# Tuning a minibinder against a Geodermatophilaceae protein

The surface this binder covers spans a short helix, a strand and several neighbouring loops of a pyridoxamine 5'-phosphate oxidase N-terminal domain-containing protein from Geodermatophilaceae. The 91-residue minibinder meets it with two helices and an N-terminal loop. Every structure and outcome here is computed, and none is measured in an assay.

Target sequence: MDGTLDHYRGPNARAVDKVIDHVDHHCAAFIGLSPFAVLSTADAAGSPDVSPRGGVPGFVRVLDPRTLVLPDREGNYRLDSLHNLQANPQAALMFLVPGIDEVLRVYGRARLAPTTDVDLDLVEFGKPPLSVLLVDVERAYFHCAKAVMRSRLWDPDGRVERSVFPPMGQVWREHTAADTPAQPDDEMRTELAGEL

Starting binder: RRRRSFSDDEEERAFRYLKLQMKMRRRVKKFAKKNGLSDSELSRLLALANVVLFQLFESGLDGFFDFDDDDDDSAFVDELLRRLLKKIRRR

Predicted structure:
């Protein structure tokens, strides 16, 4: 390790002490407001994967203070997270609530399970999930608001019009080097809306 | 390295909140089906109901929800959801 870390002082007592080993009612309330989370997994060698997860507010369910239920729904063709969990059960979730600058981070061990393992109504958009990830919670803490404040992530004035970025059909055709016509944005969005 | 563990009081409080949260979500979904809410309206109602649940729980007023184990009907919750839906549909 080079000397770059010498620029950093150690964490203060609050940064260490605020980590808890469960989901308390503050964590549960935040999770219940959250429509979006990032799932982090890693393979056996520690190579990381991240994926977005979304739904209605509270789509990740808290079964008890040490157990989260993350529905796994149709439309995820990349199974990297699920394959990683077979070899390495360590996982993390980062929950976002639009309008709240603080972020909740939850760490633990996850496994794939059939929906019948939980007695919860998990239907969203008229469909049940394909399966669930059961997360055994080991650590949870609220991350301070600074990154969201700096980015103004929830400020509506920071939104760009979609047209400033090229249609994804064009981007993916270039990335795959395909010789077929790029899929128009309106066609793609109609297909995705039917797959929720 | 050492994570703060549950005390008995904290554990009981967390389980109590989770029970209320689960019942509120169940009731909101039933209300949404009965009243024909769109996906957008359901999403907003879930968020607002969770805010009210947390606020009343923090104030020690969660007894108003009265989701008793034998009966998931609650006049307070019915009226709350009607008022929240009215707000959602105005905006």
């Amino acid at each position: 390790m080079d000397g770059t870390l010498d620029h950093y002082r150690g964490p203060n007592a609050r940064a260490v002490d605020k980590v808890i080993d469960h989901v308390d009612h503050h964590c549960a309330a935040f999770i219940g407001l959250s429509p979006f989370a990032v799932l982090s997994t890693a393979d056996a060698a520690g190579s990381p994967d991240v994926s977005p997860r979304g739904g209605v507010p509270g789509f990740v369910r808290v079964l008890d203070p040490r157990t989260l239920v993350l529905p796994d729904r149709e439309g995820n063709y990349r199974l990297d997270s699920l394959h990683n969990l077979q070899a390495n059960p360590q996982a993390a979730l980062m929950f976002l609530v639009p309008g709240i600058d603080e972020v909740l981070r939850v760490y633990g061990r996850a496994r794939l399970a059939p929906t019948t393992d939980v007695d919860l109504d998990l239907v969203e958009f008229g469909k049940p999930p394909l399966s669930v990830l059961l997360v055994d919670v080991e650590r949870a803490y609220f991350h301070c608001a600074k990154a969201v404040m700096r980015s103004r992530l929830w400020d509506p004035d920071g939104r760009v019009e979609r047209s400033v970025f090229p249609p994804m059909g064009q981007v993916w055709r270039e990335h795959t080097a395909a010789d077929t016509p790029a899929q128009p944005d309106d066609e793609m969005r109609t297909e995705l809306a039917g797959e929720l | 390295r050492r994570r703060r563990s549950f005390s008995d009081d904290e554990e009981e409080r967390a389980f109590r909140y989770l029970k209320l949260q689960m019942k509120m979500r169940r009731r909101v979904k039933k209300f949404a089906k009965k009243n024909g809410l769109s996906d957008s309206e359901l999403s907003r109602l879930l968020a607002l109901a969770n805010v009210v649940l947390f606020q009343l729980f923090e104030s020690g007023l969660d007894g108003f929800f009265d989701f008793d184990d034998d009966d998931d009907d609650s006049a307070f919750v019915d009226e709350l959801l009607r008022r929240l839906l009215k707000k959602i549909r105005r905006r």

Each variant makes substitutions in the binder and is compared with the working design, the best one so far.

## 1. S59D

How does affinity compare if the only change is S59D?

Result: Predicted affinity is roughly unchanged. Neither serine nor aspartate at this second-helix position touches the target steadily, so the new charge has no evident partner. The starting binder remains the working design.

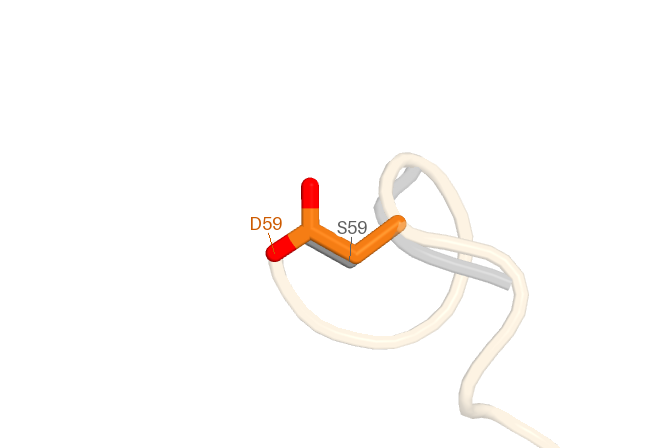
S59D, with no target residue near enough to draw; close-ups show old side chains in gray, new ones in orange and target residues in blue. Dashes in these pictures mark polar contacts in a single prediction; only those that persist from model to model count as bonds in the text.

## 2. R25A and S43D

Are R25A and S43D together a gain or a loss?

Result: A large predicted loss, and both are dropped. The binder's Arg25, in the first helix, hydrogen-bonds to the backbone of target Pro57 and Gly58 and pairs with target Glu124, while its Ser43 rests against Pro57. The variant cannot be placed reliably on the target. Removing arginine's bonds or burying an acid beside proline could each be responsible.

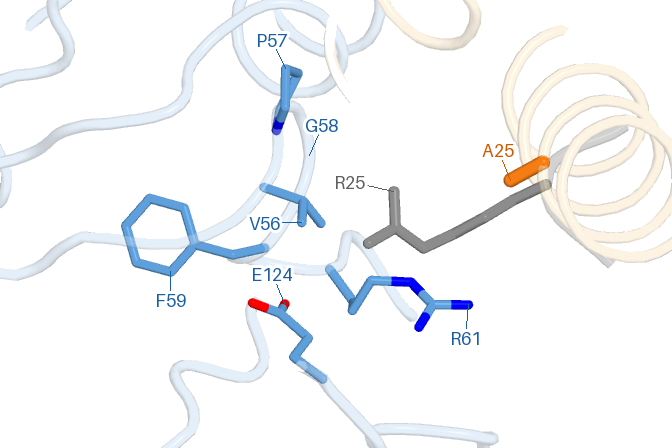
R25A beside target Pro57, Gly58, Arg61 and Glu124.

## 3. A47I

Does the binder attach better after A47I?

Result: Yes, it is predicted to attach better, and A47I joins the working design. Both side chains meet target Pro57 from the second helix, but the larger isoleucine probably covers more of its nonpolar ring. The gain comes despite losing the salt bridge from binder Arg25 to target Glu124 and the hydrogen bond from binder Asn50 to target Gly32.

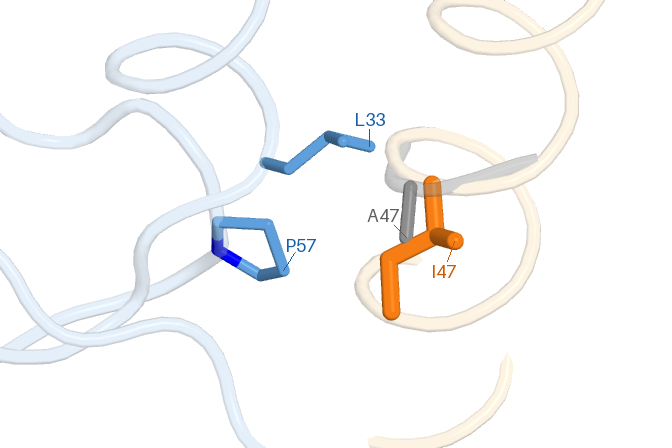
A47I beside target Leu33 and Pro57.

## 4. N50Y

Where does N50Y land relative to the working design?

Result: On par in predicted binding, so Asn50 stays. Tyrosine lies against target Gly32 just as asparagine does, and its ring finds no additional partner.

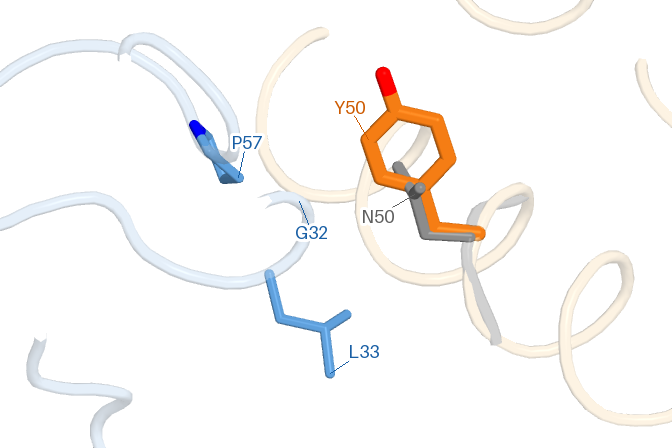
N50Y beside target Gly32, Leu33 and Pro57.

## 5. S5R

What is the call on S5R: keep, cut or indifferent?

Result: Indifferent; predicted binding is flat, and Ser5 stays. Either side chain at this loop position only grazes target Asp21. Opposite charges may attract, but no salt bridge forms here.

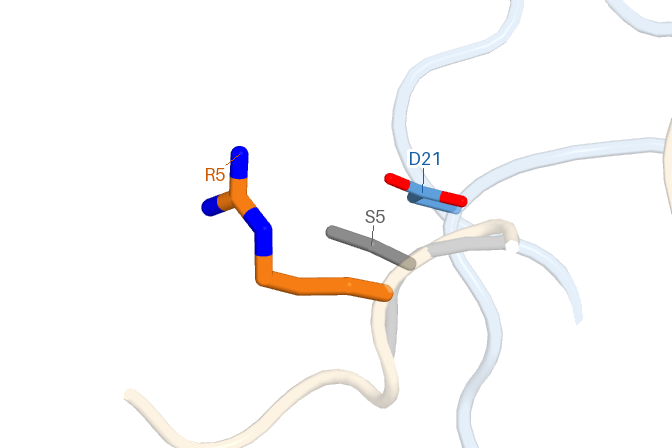
S5R near target Asp21.

## 6. I47P

Is I47P predicted to improve on the working design?

Result: No, it is a large step backward, and Ile47 stays. Proline still touches target Pro57, but neighbouring binder Leu46 loses contact with target Val56. Proline cannot donate a backbone hydrogen bond and probably distorts the second helix. The return of the polar contacts lost with A47I does not compensate.

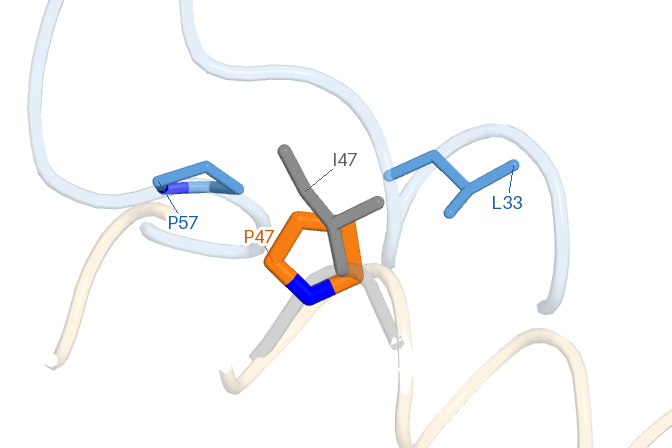
I47P beside target Leu33 and Pro57.

## 7. R4I and Q21H

How would affinity compare with both R4I and Q21H?

Result: Predicted affinity is far lower, and neither is kept. In the binder's loop, Ile4 preserves the contact with target Ile20 but loses a backbone hydrogen bond to target Asp21. In the first helix, Gln21 touches target Ala28 and hydrogen-bonds to its backbone, whereas histidine only brushes target Gly32. Either lost anchor could explain the drop.

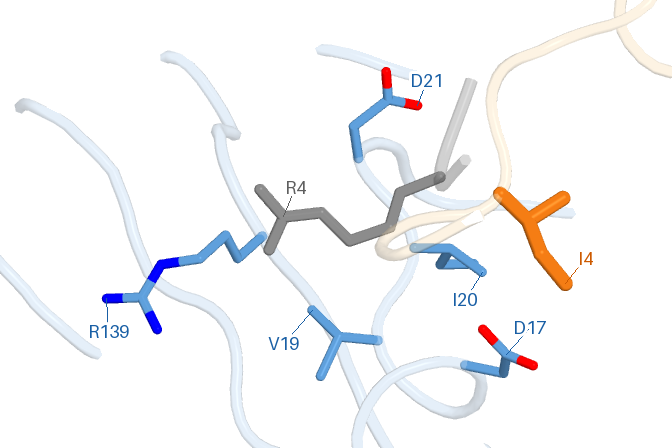
R4I near target Ile20, Asp21 and Arg139.

## 8. F57L

Is F57L a gain or a loss for binding?

Result: A large predicted loss, so Phe57 stays. Leucine still reaches target His25 from the second helix, but a flat aromatic ring probably fits histidine better than a branched chain does. Binder Met22 also loses contact with target Leu63, which suggests a wider shift in fit.

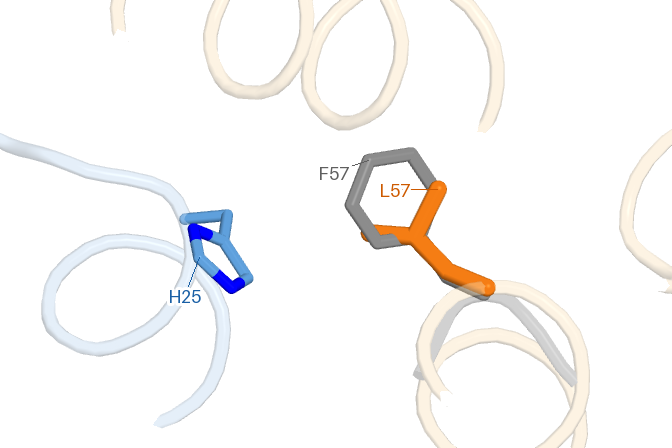
F57L beside target His25.

## 9. S43R and F54Y

After S43R and F54Y, does the binder attach better?

Result: Yes, the pair is predicted to attach better, and both enter the working design. Where binder Ser43 touches only target Pro57, the longer arginine also lies along Val56 and hydrogen-bonds to the Gly55 backbone. Further along the second helix, Tyr54 retains phenylalanine's contacts with target His25, His26 and Ala29 and adds a hydrogen bond to His26. Both changes look useful, but neither is tested alone.

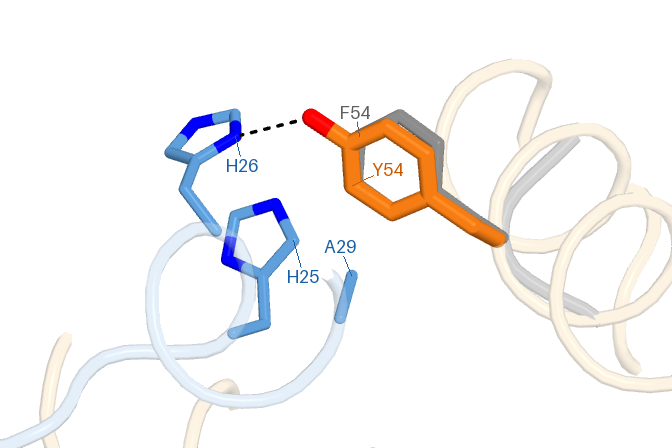
F54Y beside target His25, His26 and Ala29.

## 10. R25H

Does R25H land above or below the working design?

Result: It is predicted to be on par, and Arg25 stays. Histidine gives up the hydrogen bonds to the backbone of target Pro57 and Gly58 but makes one to target Arg61. Being mostly neutral, it also eases the crowding of positive charges there. These effects may cancel.

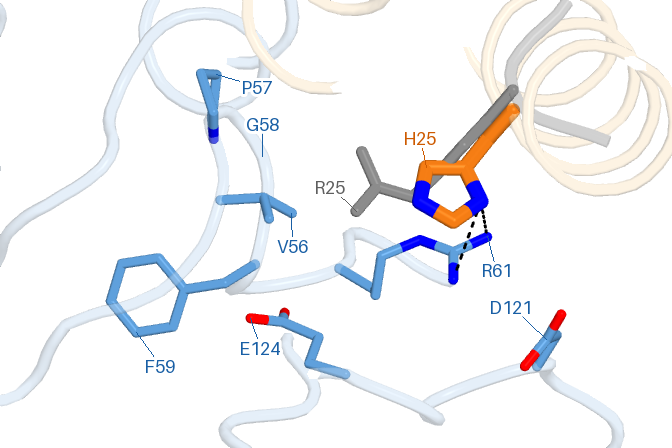
R25H beside target Pro57, Gly58 and Arg61.

## 11. R13F and R25H

Keep, cut or indifferent for R13F with R25H?

Result: Indifferent; predicted binding holds level, and the pair is not adopted. Phenylalanine takes over binder Arg13's contact with target His25, while the binder's new His25 again bonds to target Arg61. An added contact between binder Met22 and target Leu120 brings no clear benefit.

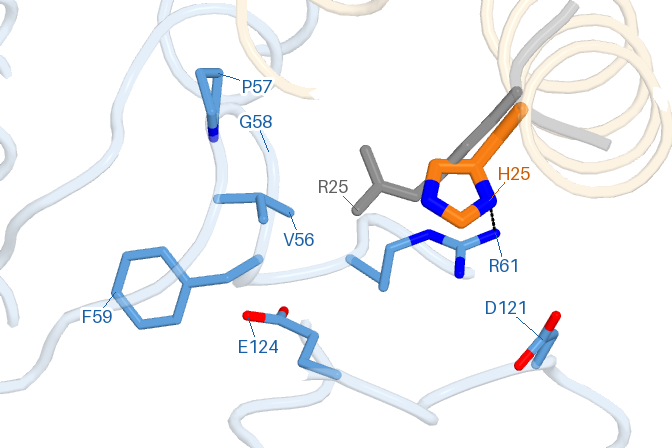
R25H in this double variant, near target Pro57, Gly58 and Arg61.

## 12. R13F

Is R13F alone a predicted improvement?

Result: No, it is roughly equal, so Arg13 stays. Both side chains lean on target His25 from the first helix, suggesting that this contact needs neither a charge nor a ring in particular.

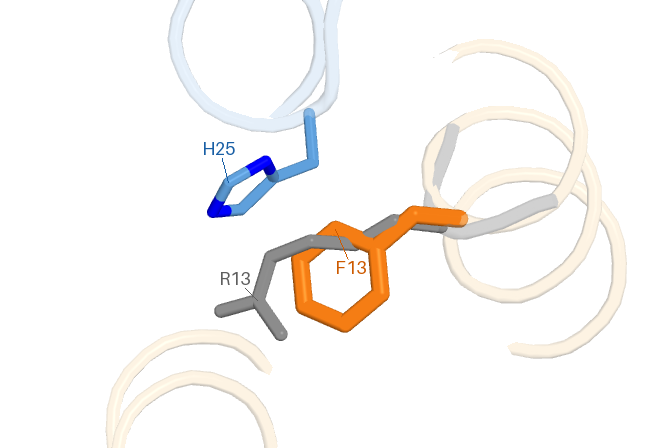
R13F beside target His25.

## 13. M22Q and R25H

How does affinity compare when M22Q accompanies R25H?

Result: Predicted affinity is comparable, and the working design stands. Binder Met22 rests on target Leu63, whereas glutamine hydrogen-bonds to the backbone of Val62 and Leu63. Binder His25 repeats its bond to target Arg61. The target's strand seems to accept either nonpolar contact or backbone bonding from position 22.

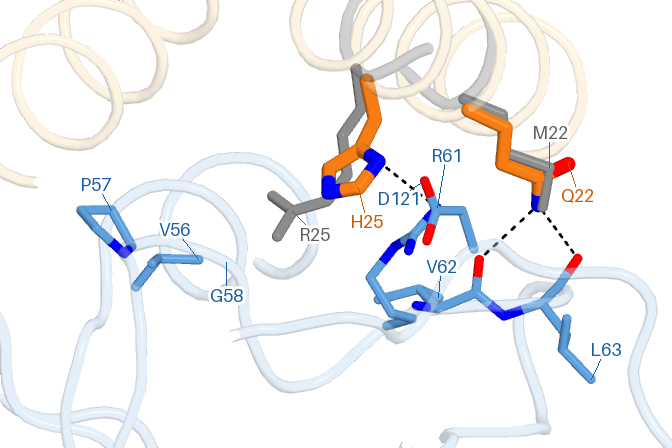
M22Q and R25H beside target Arg61, Val62 and Leu63.

## 14. Y17H and D39S

Are Y17H and D39S a gain or a loss?

Result: A predicted loss, and both are dropped. Histidine at first-helix position 17 retains tyrosine's contacts with target His25, Ala28 and Ala29, but binder Tyr54 loses touch with that histidine. Binder Asp39 only skims target Phe125, and serine makes no steady contact. A smaller, more polar ring may cover the target's helix less well, though D39S could contribute.

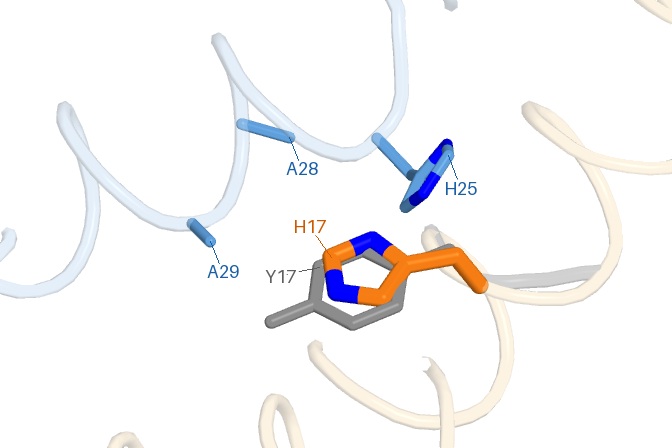
Y17H beside target His25, Ala28 and Ala29.

## 15. R25H and S59D

Does the binder attach better with R25H and S59D?

Result: No, predicted attachment is about as before, and neither is kept. Binder His25 again trades backbone bonds for a bond to target Arg61, and Asp59 has no steady partner. Each is also neutral when tried alone.

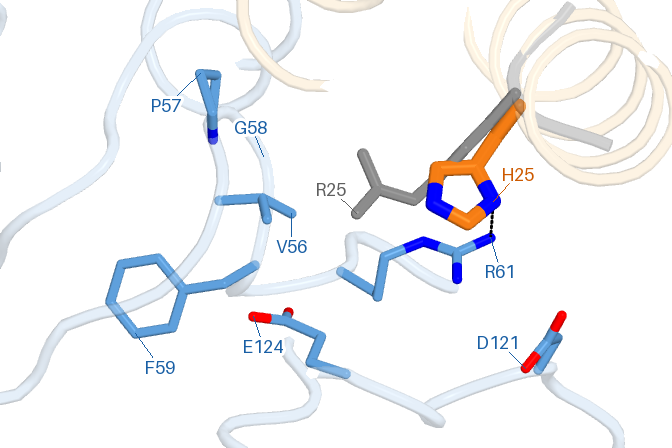
R25H in this double variant, beside target Pro57, Gly58 and Arg61.

## 16. Y17F

Where does Y17F land against the working design?

Result: On par in the prediction, and Tyr17 stays. Phenylalanine covers the same target residues, His25, Ala28 and Ala29, so the hydroxyl appears dispensable.

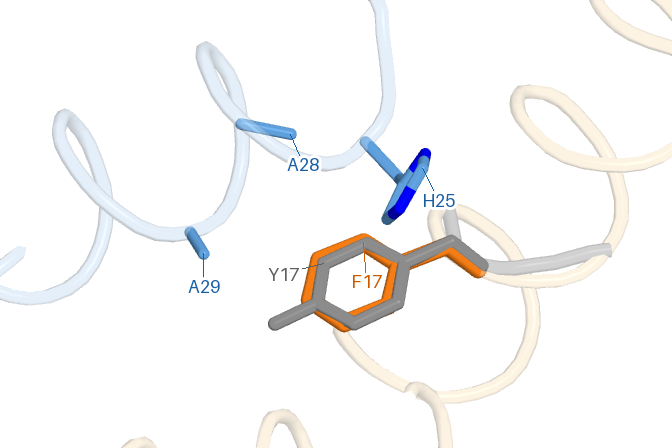
Y17F beside target His25, Ala28 and Ala29.

## 17. F15A

What is the call on F15A?

Result: Indifferent; computed binding is flat, and Phe15 stays. This first-helix ring lies against target Asp64 and Pro65, while alanine just grazes Pro65. Binder Met22 gains a contact with target Leu120, but the contacts do not clearly explain why losing the ring costs so little.

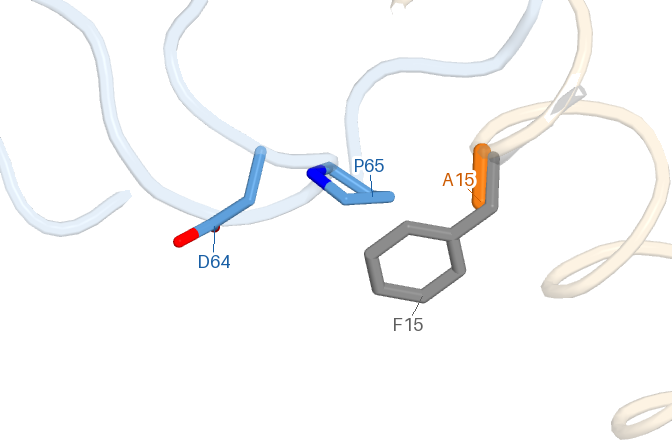
F15A near target Asp64 and Pro65.

## What this target wants

The best design carries S43R, A47I and F54Y. It is predicted to bind better than the starting binder, with a confidently modelled interface.

Final binder: RRRRSFSDDEEERAFRYLKLQMKMRRRVKKFAKKNGLSDSELRRLLILANVVLYQLFESGLDGFFDFDDDDDDSAFVDELLRRLLKKIRRR

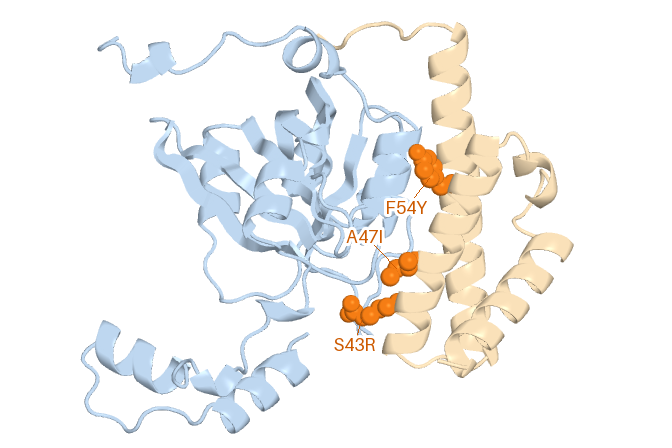
The final complex, with the target pale blue, the binder pale orange and the side chains that differ from the start as orange spheres.

The predictions favor generous coverage of the target's Gly55–Pro57 loop by the second helix: a bulky nonpolar side chain at binder position 47 and, judging from a paired change, a long hydrogen-bond donor at 43. Around target His25, His26 and Ala29 they favor aromatic rings, with phenylalanine at binder position 57, tyrosine or phenylalanine at 17, and probably tyrosine at 54.

They also favor retaining polar anchors: Gln21 for the backbone of target Ala28, and arginine or histidine at binder position 25. Binder Leu18 against the target's strand and Lys29 paired with target Asp121 belong to the interface but are untested. Binder positions 5, 13, 15, 22, 50 and 59 tolerate the substitutions tried.

The predictions argue against proline at 47, leucine at 57, and the pairs R25A with S43D, R4I with Q21H and, less strongly, Y17H with D39S.